Mutating a nanobody against a Dyadobacter carboxypeptidase regulatory-like domain

The target is a carboxypeptidase regulatory-like domain-containing protein from Dyadobacter sp. CECT 9275.

Target sequence: MLKILRLTPAFVGLSCGKDFPDAPTIVTGEVIDEAGAPVSGVLFILLGTKNSGLGSVSIFKETDESGINGKFHIEKVIPNDSKTTELLPADNEFYTFGLTHNIFLKKGDQYIILGNSIPIVPDKYGMTLIYRFKVVKK

Starting nanobody, numbered sequentially along the chain: QVQLVESGGGLVQSGDSLRLSCTASGRNFRLYDMGWYRQAPGKRRELVADIDTNGNTIYADSVKGRFTISRDNTKDTVYLQMNSLKPEDTAVYYCNAFHMRRREAYWGKGTQVTVSS

Co-folded model of the target and the binder:
Amino acid sequence: MLKILRLTPAFVGLSCGKDFPDAPTIVTGEVIDEAGAPVSGVLFILLGTKNSGLGSVSIFKETDESGINGKFHIEKVIPNDSKTTELLPADNEFYTFGLTHNIFLKKGDQYIILGNSIPIVPDKYGMTLIYRFKVVKK
Amino acid sequence: QVQLVESGGGLVQSGDSLRLSCTASGRNFRLYDMGWYRQAPGKRRELVADIDTNGNTIYADSVKGRFTISRDNTKDTVYLQMNSLKPEDTAVYYCNAFHMRRREAYWGKGTQVTVSS
């Protein structure tokens, strides 16, 4: 009678891995200074990793620098084997975040200091994600 | 801090091969992911190939099967072997060093590759 607990077909989808959208994830936004003027030359990296043995390996790195208008744009179809995906502002010859400048991410009506990367969860894959940053000289 | 110097660019014909080299100065080359990016006029800089500290590689779809990235940690040098070159490969090629944990990126000044039909 209680063979109904054998509704094991629910496990089939999980054993086949992830089926992320074929549509690209679009990561875009703008960077401003304290006065609201555009900030150019900020390097952004969209980074994906997968499991490899006991650790992880990078499987994609997509980059863009903020332009003269302060805007950046990255597109990537997230591979099904991506374990993590994150957006990070990287240091370069112009900006060293935490030393020469701080970078803030807009959340709601406030800019909060960004101490690390921004994770992008699988529920957001295939969507357009718009970020606003502020860069402040220390 | 890391300084990167690219070499090996030039003018070649469609179907030719070319090998780019990038030599790093500074310490701890083996701790950096190394990469090649390219930028054609009016286009955004795009990843061509990346090789991490363990030798795992990433390639752009447009170059898979034609380009090979490799590194020699004894010479602090990363290479890009470019075979079956096409006019669409014409760009300035930039060497990149990325320290994953420190979130630091360094760029070379680039080397021009021009592929004529």

All structures and binding effects described here are predicted by computation, and none is measured in the laboratory.

The first mutant, D50T, alters CDR2 of the nanobody, where D50 lies against the target's K61 and forms a salt bridge with it. The mutant ranks worse than the starting design, which remains the parent sequence. No reliable binding pose emerges. Threonine is about the size of aspartate but uncharged, so the likely cost is the lost ion pair.

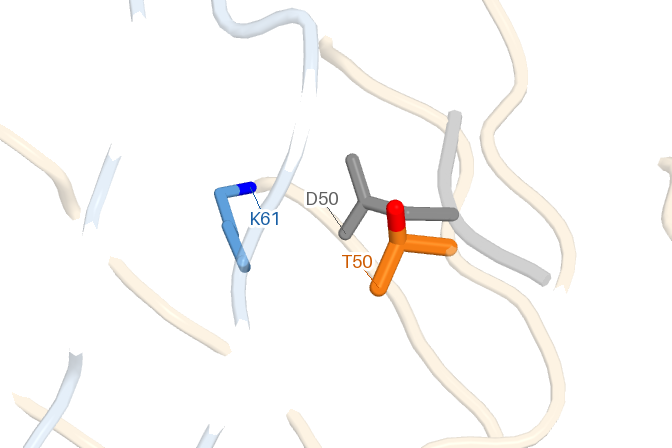
D50T beside the target's K61, with the old side chain in gray, the new one in orange and target residues in blue. Each close-up shows one of several predicted models, with close polar atoms joined by dashes; the description keeps to bonds found in a majority of the models.

D50Q replaces the same partner of K61 with a longer, polar side chain. It too ranks worse and is set aside, with its placement on the target uncertain. An amide can accept a hydrogen bond from lysine, but that is apparently no substitute for a negative charge.

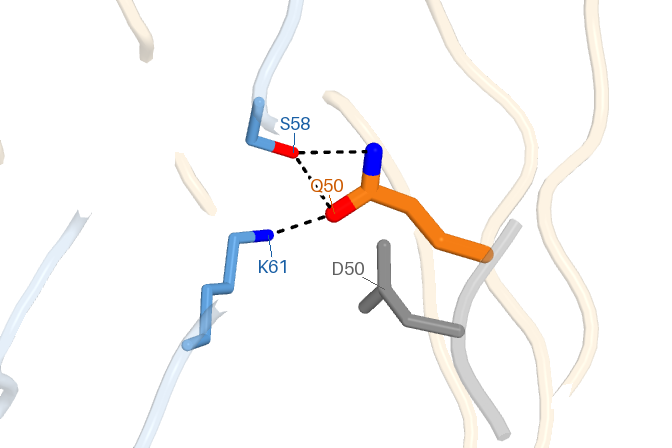
D50Q with the target's S58 and K61.

F98M changes a CDR3 phenylalanine that rests on the target's I45 and L88, two hydrophobic strand residues. This mutant ranks better and becomes the parent sequence. M98 keeps the contact with I45 and gives up L88. Added contact therefore does not explain the gain; a flexible chain may simply fit this surface more comfortably than a rigid ring.

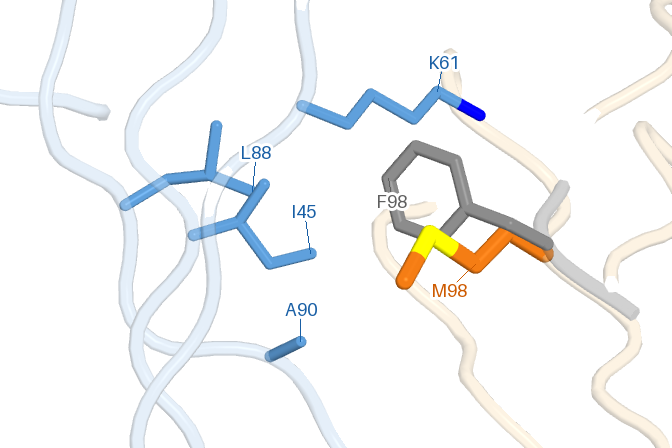
F98M among the target's I45, K61, L88 and A90.

R103G removes a CDR3 side chain that touches the target's L88, N116 and S117, at a position whose backbone hydrogen-bonds to that of the target's D91. The result ranks far worse, has no dependable pose and is dropped. Glycine can still make backbone hydrogen bonds, but it offers nothing to cover L88 and probably loosens the loop.

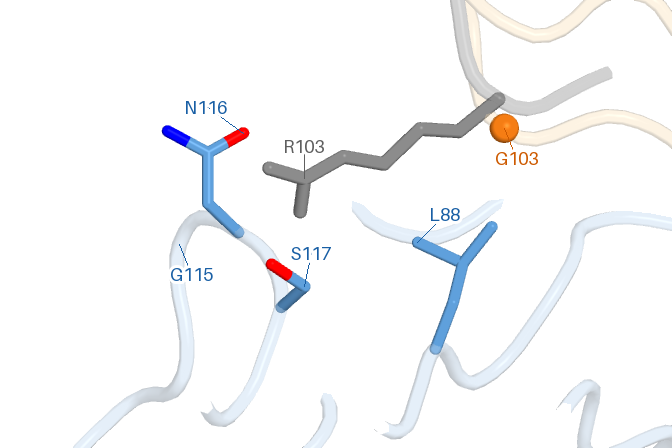
R103G near the target's L88, N116 and S117.

D50R reverses the charge of the aspartate paired with the target's K61. Against the parent sequence it ranks far worse, and the prediction cannot place the nanobody with confidence. A large cation facing a lysine would be expected to turn attraction into repulsion, so D50 stays.

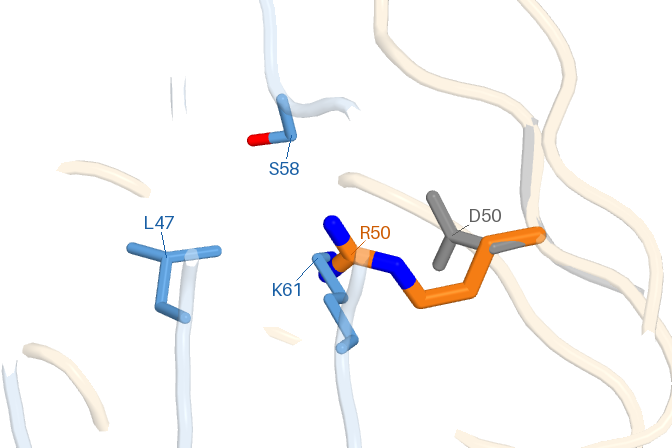
D50R laid onto the earlier design's pose, with the target's L47, S58 and K61.

D52Q lengthens and neutralizes a CDR2 residue that has no consistent contact with the target. The mutant ranks better and is carried forward with M98. Q52 lies against the target's S58 and hydrogen-bonds to its backbone, while the nanobody's N56 gains contact with V57 and its E104 with D91. The extra methylene plausibly brings the amide within reach of the strand, where it can donate a hydrogen bond as aspartate cannot.

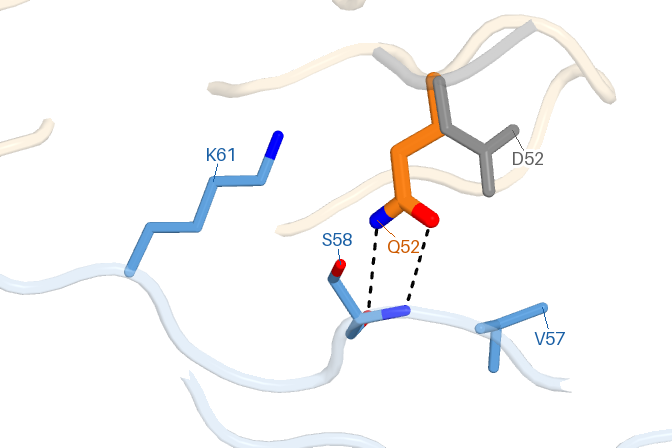
D52Q with the target's V57, S58 and K61.

M98I exchanges the methionine touching the target's I45 for a branched isomer of leucine. It ranks far worse, and methionine is retained. I98 still touches I45, so the contacts do not account for the drop. One possibility is that branching next to the backbone fits poorly here, since neither phenylalanine nor methionine has that feature.

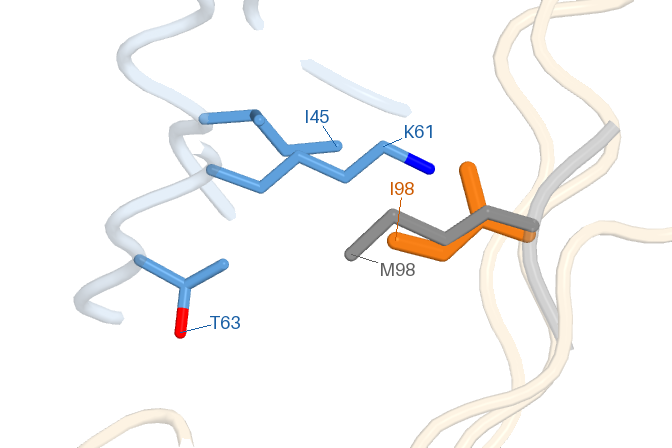
M98I with the target's I45, K61 and T63.

Q52M replaces the glutamine that both touches the target's S58 and bonds to its backbone. This one ranks worse and is not kept. M52 still meets S58, but the hydrogen bond is gone and the nanobody shifts. Its framework residues R44 and R45 gain contacts with the target's E65 and E93, respectively, while M98 leaves I45 and R103 loses its backbone bond to D91. The glutamine amide seems to help hold the whole interface in register.

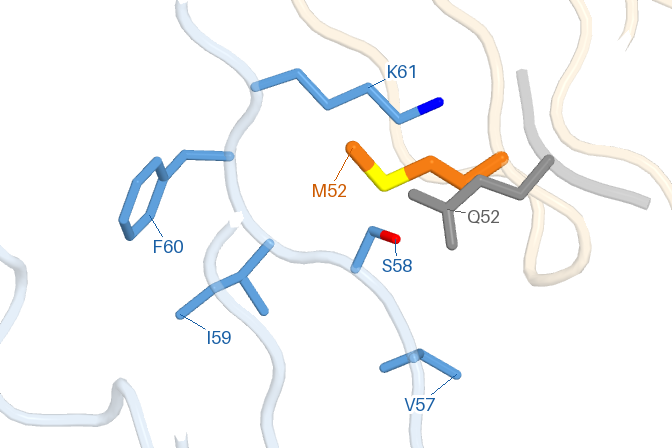
Q52M beside the target's V57, S58, I59, F60 and K61.

N56R alters a CDR2 asparagine that lies against the target's V57 and hydrogen-bonds to the backbone of S58. The parent sequence stands, as the mutant ranks worse. R56 keeps V57 and finds a hydrogen bond to the target's S52, and R103 gains one to the backbone of N116. However, R56 gives up the S58 bond and comes close to the target's positively charged K50, and these costs probably outweigh the gains.

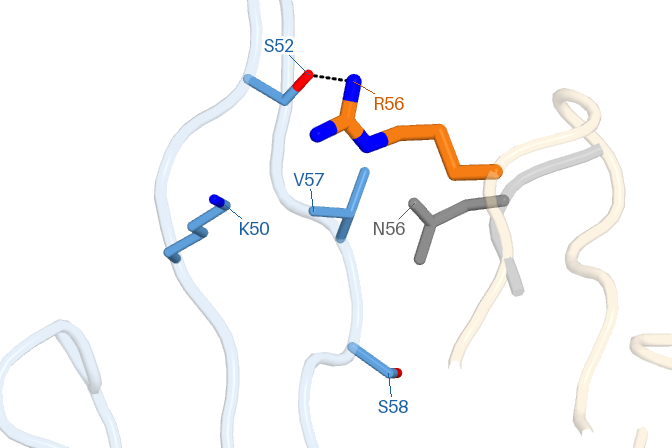
N56R with the target's K50, S52, V57 and S58.

D50F puts an aromatic ring in place of the aspartate that pairs with the target's K61. It ranks far worse and is discarded, with no trustworthy pose. A ring can interact favorably with a lysine, but here it removes the salt bridge and likely crowds the site.

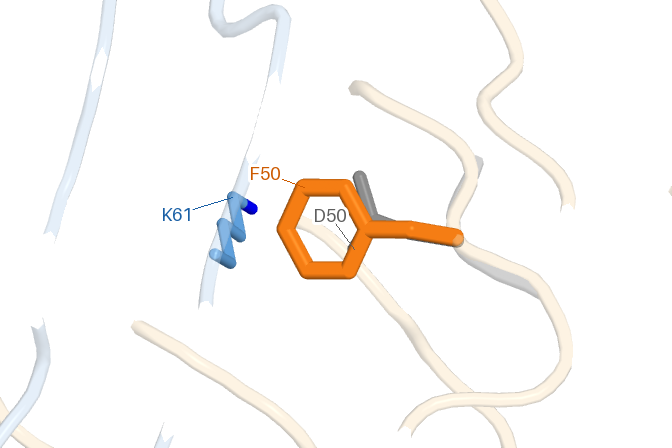
D50F laid onto the earlier design's pose, facing the target's K61.

R103K swaps one cation for another. In the current parent sequence, R103 touches the target's L88, hydrogen-bonds to N116 and pairs with the backbone of D91. The mutant ranks about the same, so arginine stays. K103 preserves the L88 and D91 contacts and trades N116 for a salt bridge with the target's E86, while the nanobody's I58 loses touch with F60. The particular partner of the charged tip appears to matter little.

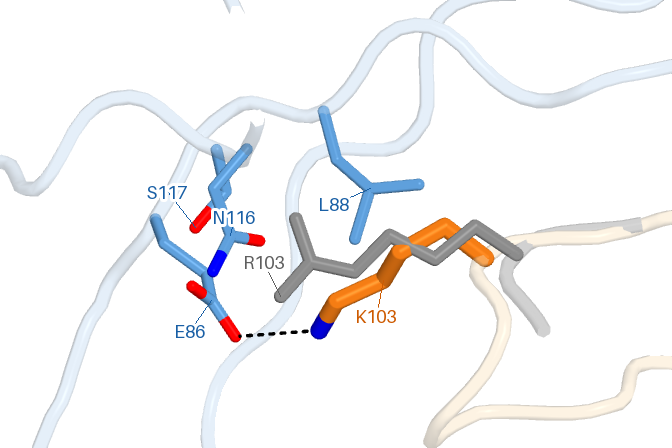
R103K with the target's E86, L88, N116 and S117.

M100F enlarges a CDR3 residue that sits against the target's L47. The ranking is essentially unchanged, and the mutation is not adopted. F100 makes no persistent contact. The salt bridge from the nanobody's D33 to K61 disappears, as do the contacts of its E104 and A105 with D91. In exchange, R103 reaches the target's P89 and F97, and the nanobody's W107 reaches N92. These changes seem to offset each other.

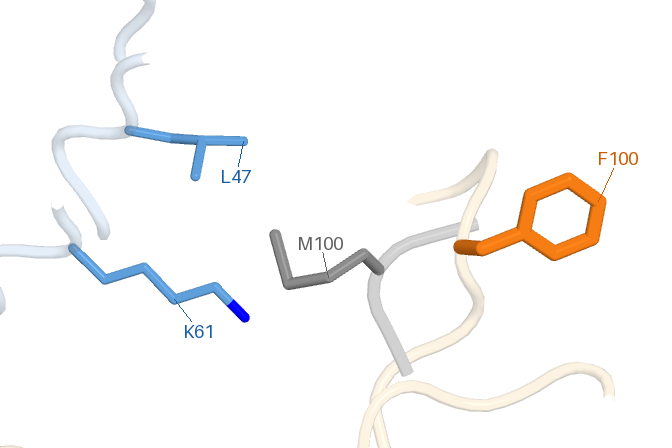
M100F near the target's L47 and K61.

R103V places a short, branched hydrophobic side chain where arginine meets the target's L88, N116 and D91. It ranks far better and becomes the new parent sequence. V103 keeps L88 and the backbone bond to D91 and adds contact with the target's A90, although the N116 bond is lost and the nanobody's W107 leaves L43. Taken with glycine and lysine, this suggests that the position needs nonpolar packing more than charge. Valine may also steady the extended backbone that pairs with D91.

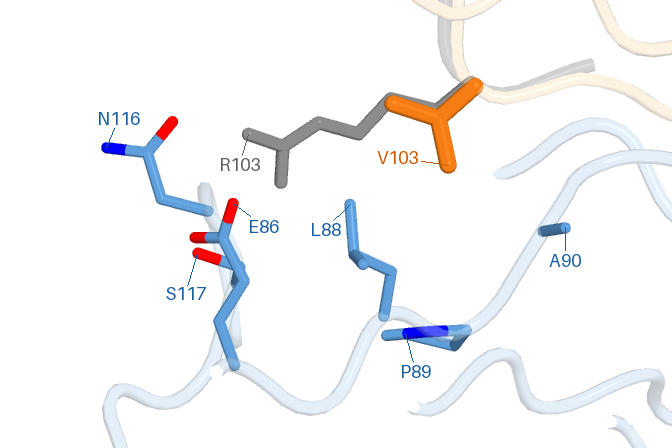
R103V among the target's E86, L88, P89, A90, N116 and S117.

D50Y substitutes a hydroxyl-bearing ring for the aspartate bridged to the target's K61. The mutant ranks far worse, leaving the parent sequence as it is, and its pose is unresolved. As with phenylalanine, bulk probably compounds the loss of charge, and the hydroxyl does not make up for it.

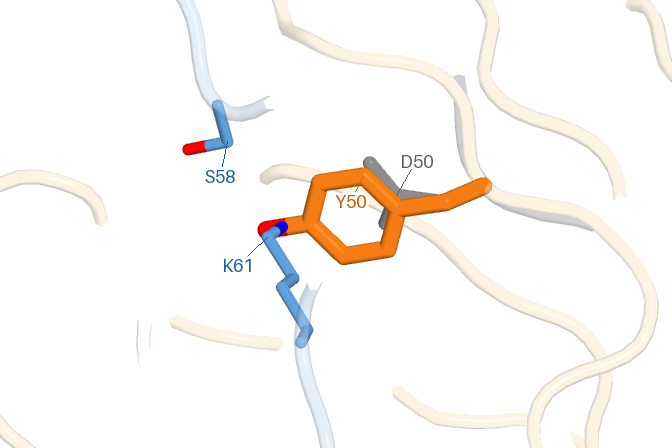
D50Y laid onto the earlier design's pose, with the target's S58 and K61.

M100R introduces a charge where methionine touches the target's L47. This ranks far worse and is rejected. R100 turns to the target's S56 and V57, hydrogen-bonding to the serine, and the nanobody moves. Its R45 gains a salt bridge with E93, among other new framework contacts, but D33 loses K61, Y37 loses T63 and R44 loses H73. Phenylalanine also gives up L47 and the D33 bridge without penalty, so the likelier problem is a cation beside a hydrophobic patch and the displacement that follows.

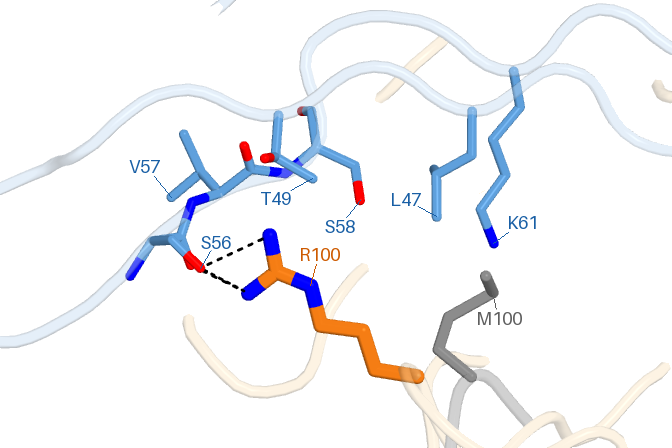
M100R with the target's L47, S56, V57 and K61.

A105W greatly enlarges a CDR3 alanine whose backbone hydrogen-bonds to that of the target's D91. It ranks far worse and is not retained. No convincing pose is found, plausibly because the indole has no room where the two backbones must approach closely.

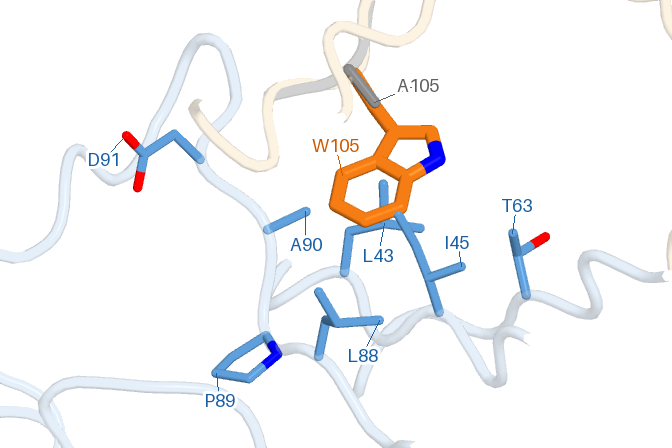
A105W laid onto the earlier design's pose, with the target's L43, I45, L88, A90 and D91.

The best design is D52Q + F98M + R103V, which ranks far better than the starting nanobody and has a confidently predicted interface.

Final sequence: QVQLVESGGGLVQSGDSLRLSCTASGRNFRLYDMGWYRQAPGKRRELVADIQTNGNTIYADSVKGRFTISRDNTKDTVYLQMNSLKPEDTAVYYCNAMHMRRVEAYWGKGTQVTVSS

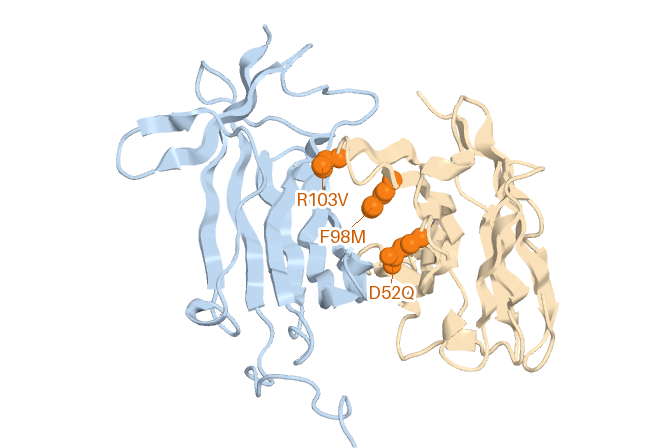
The final complex, with the target in pale blue, the nanobody in pale orange and the side chains that differ from the start as orange spheres.

Against this target, the predictions favor a small acidic residue at nanobody position 50, joining D33 in pairing with the target's K61. Every replacement tried there ranks worse, the bulky ones most of all. They also favor amides at positions 52 and 56 that bond to the backbone of the target's S58, alongside the nanobody's I58, which covers target residues 58 to 60. In the modelled complex, the framework residues Y37, R44 and R45 add contacts with the target's T63, H73 and E65, though these positions are untested.

In CDR3, the predictions favor flexible methionine at 98 against the target's I45, an uncharged hydrophobic residue at 100 near L47, and compact valine at 103 against L88 and A90. Alanine at 105 suits the backbone pairing that positions 103 and 105 make with D91. They disfavor arginine at 56 or 100, methionine at 52, isoleucine at 98, glycine at 103 and tryptophan at 105.